Reshaping a nanobody against an SRCR domain-containing protein

The target is an SRCR domain-containing protein from Pseudobdellovibrionaceae.

Target sequence: MKFIFTVLILYVGVYAQATYIDRAAYLLTKTGTMKTTLTLKDCGGIEQSQWLDCQSGDCKALVFDNAATCDTWDCKAVTAMNPQWCMSKDCKALVQRDPYQCESQNCKAIVGQSSDSCADHECVTLVETGSLSCE

Starting nanobody, numbered sequentially along the chain: QVQLQESGGGLVEAGGSLRLSCLGSGLTVSTFLMGWFRQAPGKEREFVASISSGDGTTNYADSVKGRFTISRDNAKNTVYLQMSSLKPEDTAVYYCAGSNVSVPGVWGQGTQVTVSS

Every structure and every effect of a sequence change described here is a computed prediction, not a measurement.

1. Q: The starting design is our reference, and with no reliable placement on the target, it has no contacts to assign. If V101F and P104F are made in its CDR3 loop, is predicted binding stronger or weaker? A: Weaker. The added aromatic rings leave the nanobody unplaced, so contacts cannot explain the drop.

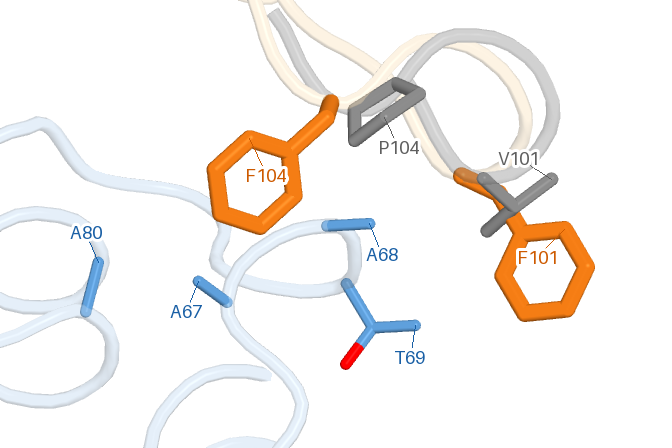
V101F and P104F with target A67, A68, T69 and A80; old side chains are gray, new ones orange and target residues blue. Each close-up shows one of several predicted models, with close polar atoms joined by dashes; a bond that most other predictions lack is treated as absent in the text.

2. Q: How does a mutant with M34N in CDR1 and N100L in CDR3 compare with the reference? A: It probably underperforms. Trading a hydrophobic side chain for a polar one, and the reverse in CDR3, yields no dependable binding mode.

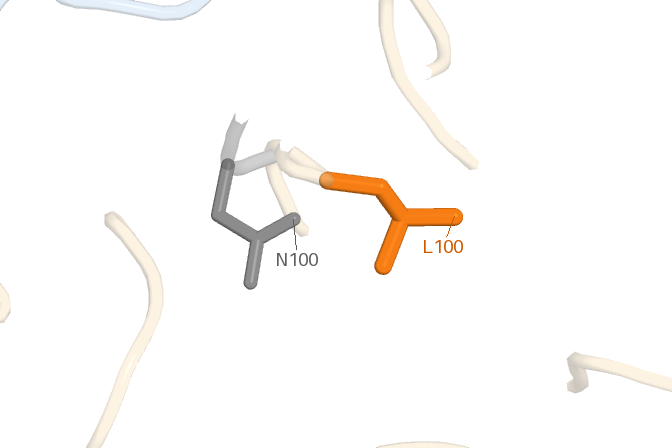
N100L, with no target residue close enough to draw.

3. Q: With G35Y in CDR1 and A97L and S99W in CDR3, does predicted binding drop? A: Yes, it drops. Large side chains can bury more surface than small ones, but these find no settled site on the target.

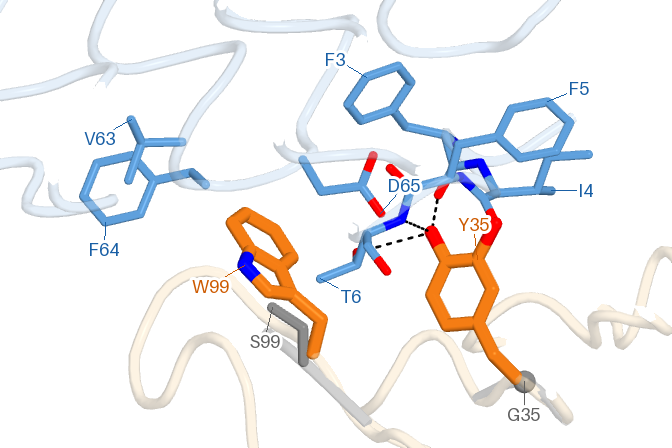
S99W and G35Y with target F3, I4, F5, T6, V63, F64 and D65.

4. Q: If L33V in CDR1 and S50V in CDR2 are made, do you expect a stronger or weaker binder? A: Weaker, by prediction. One valine shortens a hydrophobic side chain and the other replaces a hydroxyl-bearing one, but the docking remains too uncertain to say why this hurts.

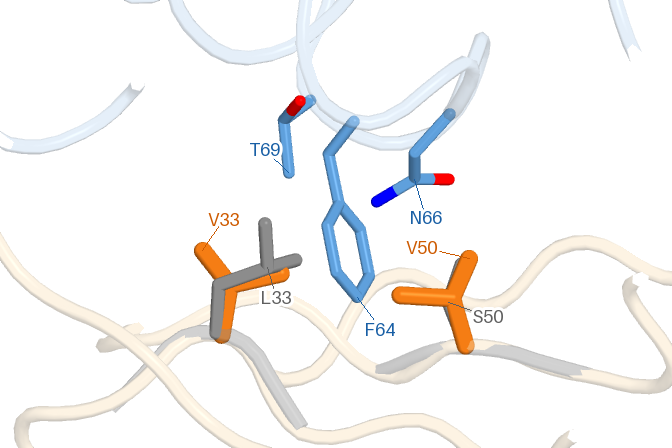
L33V and S50V with target F64, N66 and T69.

5. Q: How does the combination of G35D in CDR1, S52A in CDR2 and S99R in CDR3 fare against the reference? A: It probably does worse. The new charges have no identifiable partners in a complex that is still unresolved.

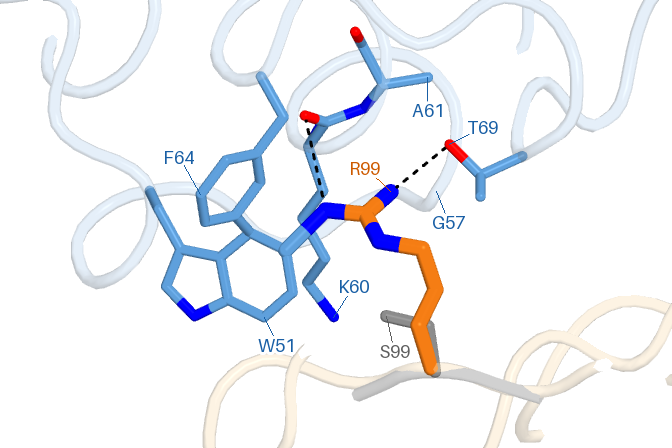
S99R with target W51, G57, K60, A61, F64 and T69.

6. Q: Take S50A in CDR2 with A97V and N100D in CDR3: does modelled binding fall? A: Yes, it falls. These are modest changes in size, plus a negative charge, and they leave no trustworthy contacts to interpret.

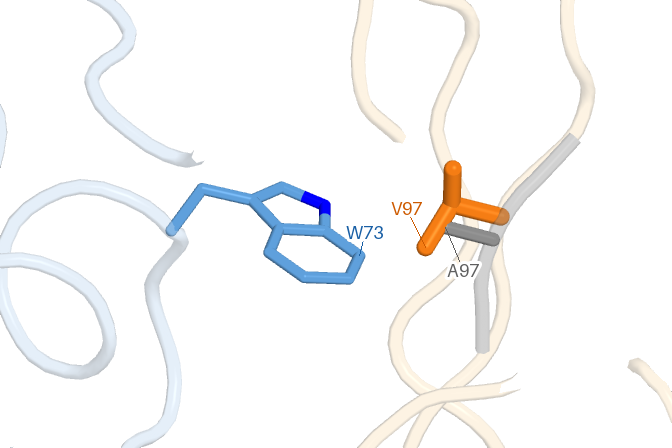
A97V with target W73.

7. Q: If S50L in CDR2 is paired with S99R in CDR3, is the predicted binder stronger or weaker? A: Weaker, and again without a clear position on the target. Both mutants carrying S99R lose ground, though neither tests it alone.

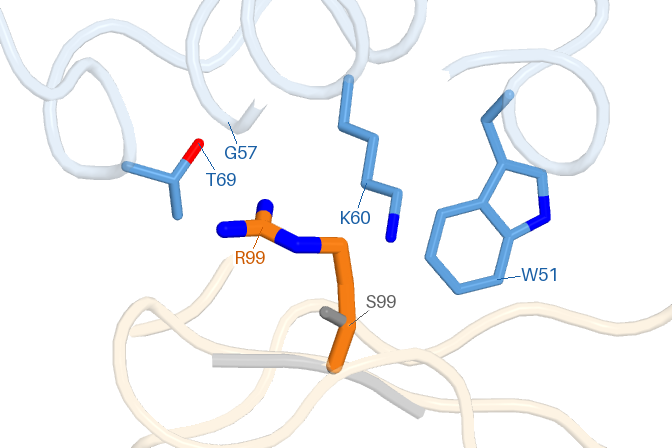
S99R with target W51, G57, K60 and T69.

8. Q: How do G98L, S99V and N100D, a consecutive stretch of CDR3, affect the design? A: It probably falls short of the reference. Replacing glycine and adding a branched valine could restrict the loop, but no credible complex emerges to check that idea.

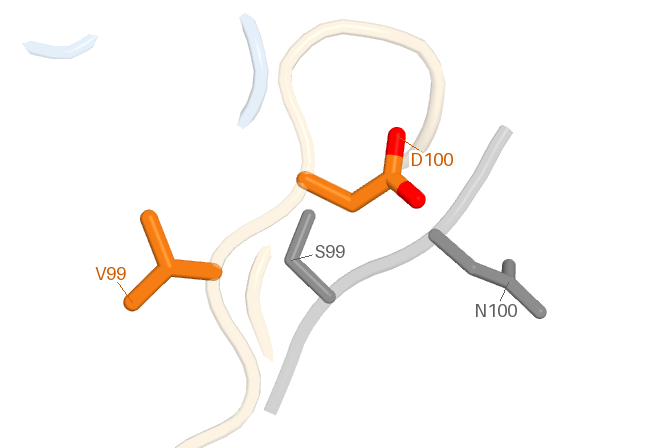
S99V and N100D, with no target residue close enough to draw.

9. Q: D55G and N59D move a negative charge along CDR2 of the still unplaced starting design. Does predicted binding drop? A: No, it climbs, and the nanobody now takes a defined position. Its D59 rests against M87 in a target loop, while G55 makes no consistent contact. Glycine may let CDR2 turn more easily, or the relocated charge may suit the surface better; the two effects cannot be separated. This mutant becomes the reference.

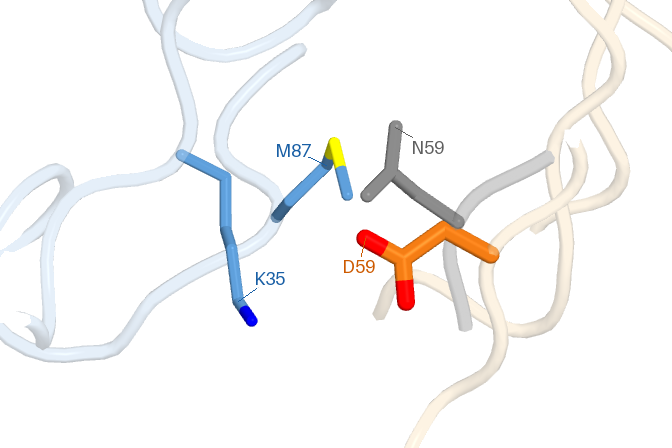
N59D with target K35 and M87.

10. Q: In the new reference, G35 grazes target W73, S50 grazes W73 and M87, and D59 lies against M87. If G35D, S50T and D59K are made, is predicted binding stronger or weaker? A: Much weaker, and the defined placement is lost. Aspartate may be poorly accommodated beside the tryptophan ring, threonine adds bulk nearby, and lysine reverses the charge at 59. Any of these could be responsible.

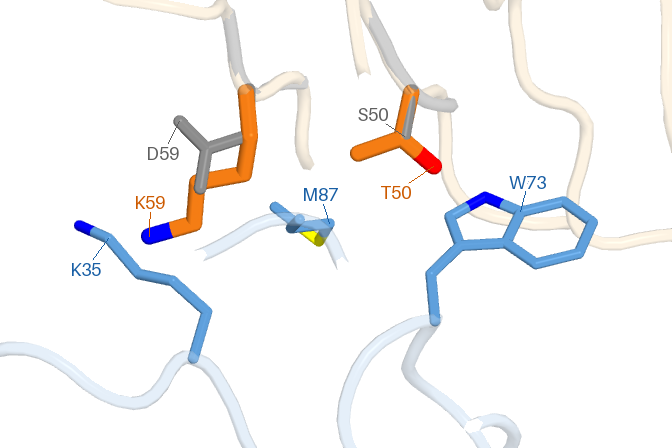
D59K and S50T with target K35, W73 and M87.

11. Q: In CDR3, S99 contacts target W73 and K76 and hydrogen-bonds to K76. V101 touches target T69 and shares a backbone hydrogen bond with A68, while S102 has no regular partner. How does a mutant with S99I, V101G and S102V compare with the reference? A: It probably outperforms it by a wide margin. I99 nestles against target T72, W73, K76 and W85, G101 bonds backbone to backbone with target C70, and V102 brushes A68. Isoleucine plausibly fills a patch of aromatic rings and lysine's hydrocarbon stem better than serine, and glycine may free the backbone to meet C70, though no substitution is tested alone.

The rest of the interface shifts too. Binder E44 gains a hydrogen bond to target Q96, R45 meets Q84, and S50 settles against W73. Binder L33 leaves target D71 and T72, and P104 loses its backbone hydrogen bond to K76. All three substitutions join D55G and N59D in the reference.

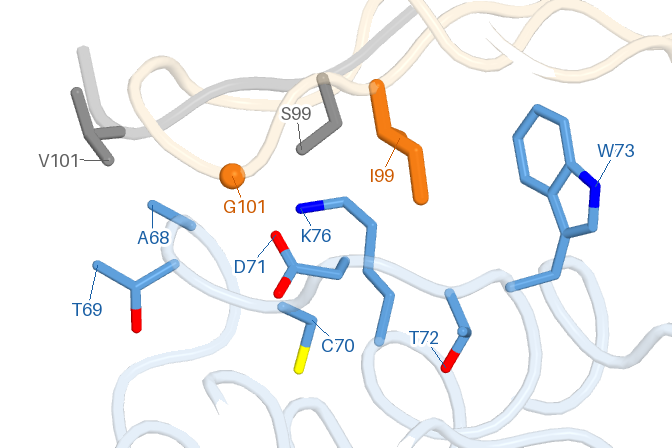
S99I and V101G with target A68, T69, C70, D71, T72, W73 and K76.

12. Q: Binder L33 now leans on target W73, and D59 on M87. With L33Y and D59K, does predicted binding drop? A: Yes, sharply, and the nanobody no longer docks reliably. Tyrosine may be too large for the space beside W73. D59K has now appeared in two steep losses, which makes the charge reversal a suspect without proving its part.

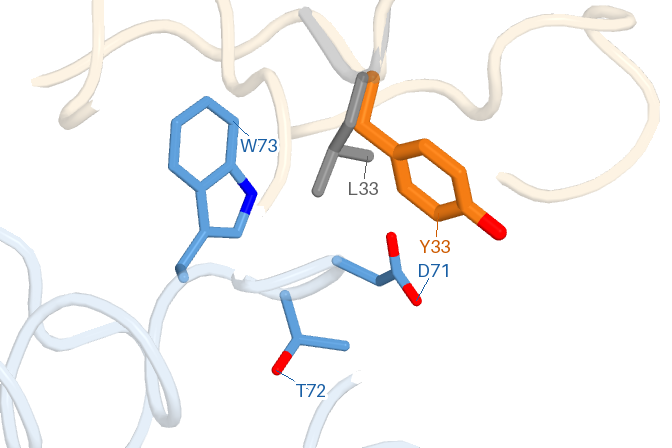
L33Y with target D71, T72 and W73.

13. Q: L33 and S50 both sit against target W73, and N100 skims D71. If L33H, S50R and N100R are made, do you expect stronger or weaker binding? A: Far weaker in the prediction, with no settled complex. An arginine near D71 might look like a ready salt bridge, but none is established. Polar histidine and a long, charged arginine may disrupt the close fit around W73.

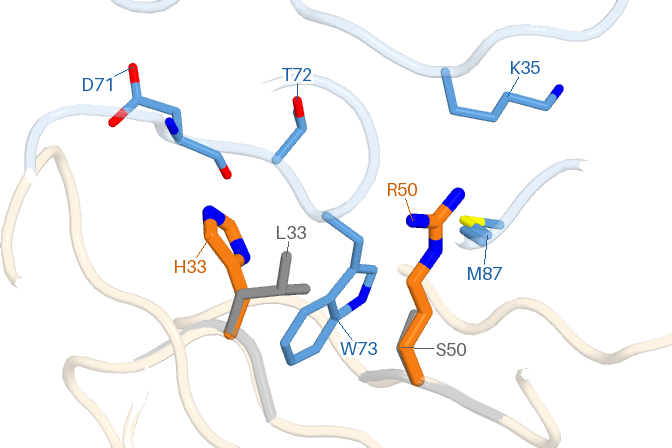
S50R and L33H with target K35, D71, T72, W73 and M87.

14. Q: I99 contacts target T72, W73, K76 and W85, V102 lightly meets A68, and G105 just reaches K76 and W85. How does a mutant with I99L, V102Y and G105E measure up? A: It probably does far worse than the reference, and its placement becomes uncertain. Leucine keeps isoleucine's size but branches differently, which could matter in a snug site. Equally, tyrosine may crowd the loop, or glutamate may not fit where glycine did, despite the nearby positive K76.

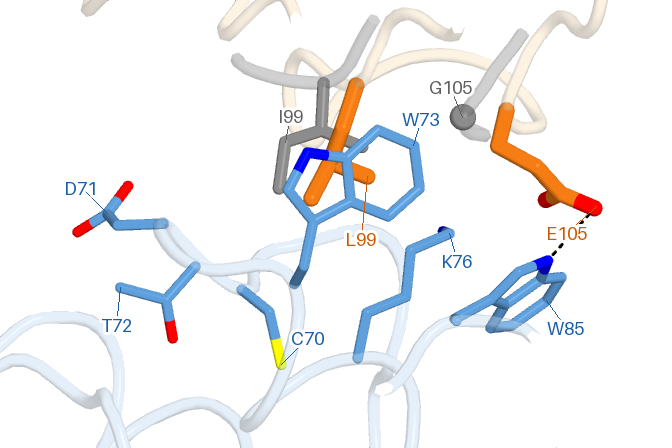
I99L and G105E with target C70, D71, T72, W73, K76 and W85.

15. Q: D59 rests on target M87, A97 on W73, and I99 in the patch around W73 and W85. With D59L, A97F and I99W, does modelled binding fall? A: Yes, steeply, and no dependable binding mode survives. Hydrophobic side chains might seem natural partners for methionine and tryptophan, but the new rings probably overfill the space around W73. Losing the aspartate at 59 may also contribute.

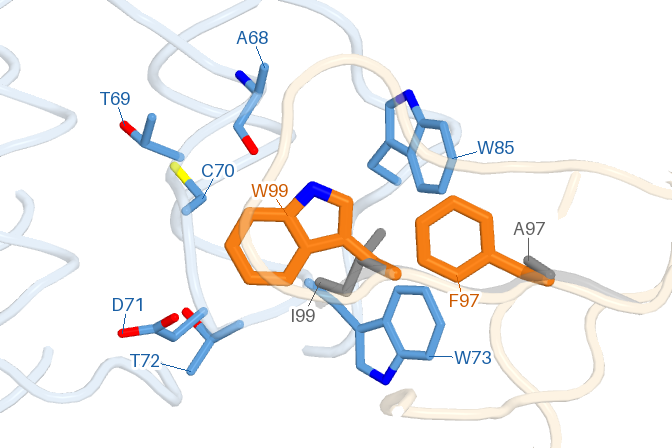
I99W and A97F with target A68, T69, C70, D71, T72, W73 and W85.

The best design is mutant 11, which carries D55G, N59D, S99I, V101G and S102V. It is predicted to bind far better than the start, although its modelled interface is only moderately certain.

Final sequence: QVQLQESGGGLVEAGGSLRLSCLGSGLTVSTFLMGWFRQAPGKEREFVASISSGGGTTDYADSVKGRFTISRDNAKNTVYLQMSSLKPEDTAVYYCAGINGVVPGVWGQGTQVTVSS

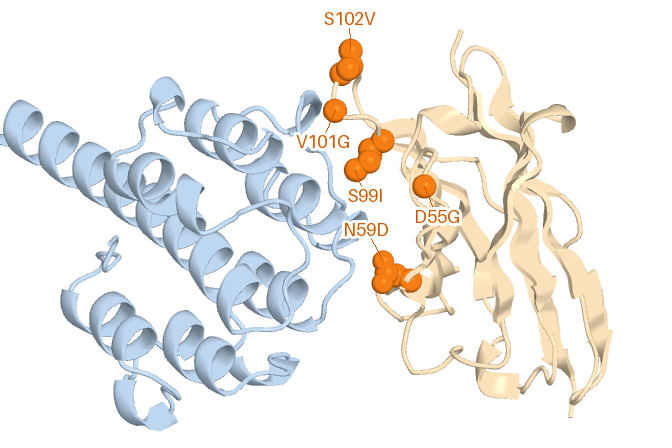
The final complex, with the target pale blue, the binder pale orange and side chains that differ from the start as orange spheres.

So what does this target want? The predictions favor a close, largely hydrophobic fit around its helical W73 and W85. Binder L33, S50, A97 and I99 surround W73, while framework F37 contacts both rings and W107 contacts W85. The favored combination has small side chains at 50 and 97, medium aliphatic ones at 33 and 99, and glycine at 101, whose backbone bonds to target C70.

Beyond that core, binder F47 and D59 lie against target M87, and aspartate is the best-supported choice at 59. Framework residues add polar contacts: E44 forms a salt bridge with target K92 and a hydrogen bond with Q96, while R45 rests on Q84 and hydrogen-bonds to K92 through the backbone. Binder D62 sits near the like-charged target E103, a possible liability that remains untested.

The predictions argue against adding bulky rings or charges around W73, and against replacing D59 with lysine or leucine. Since every mutant combines substitutions, these preferences are inferences from groups of changes rather than verdicts on single residues.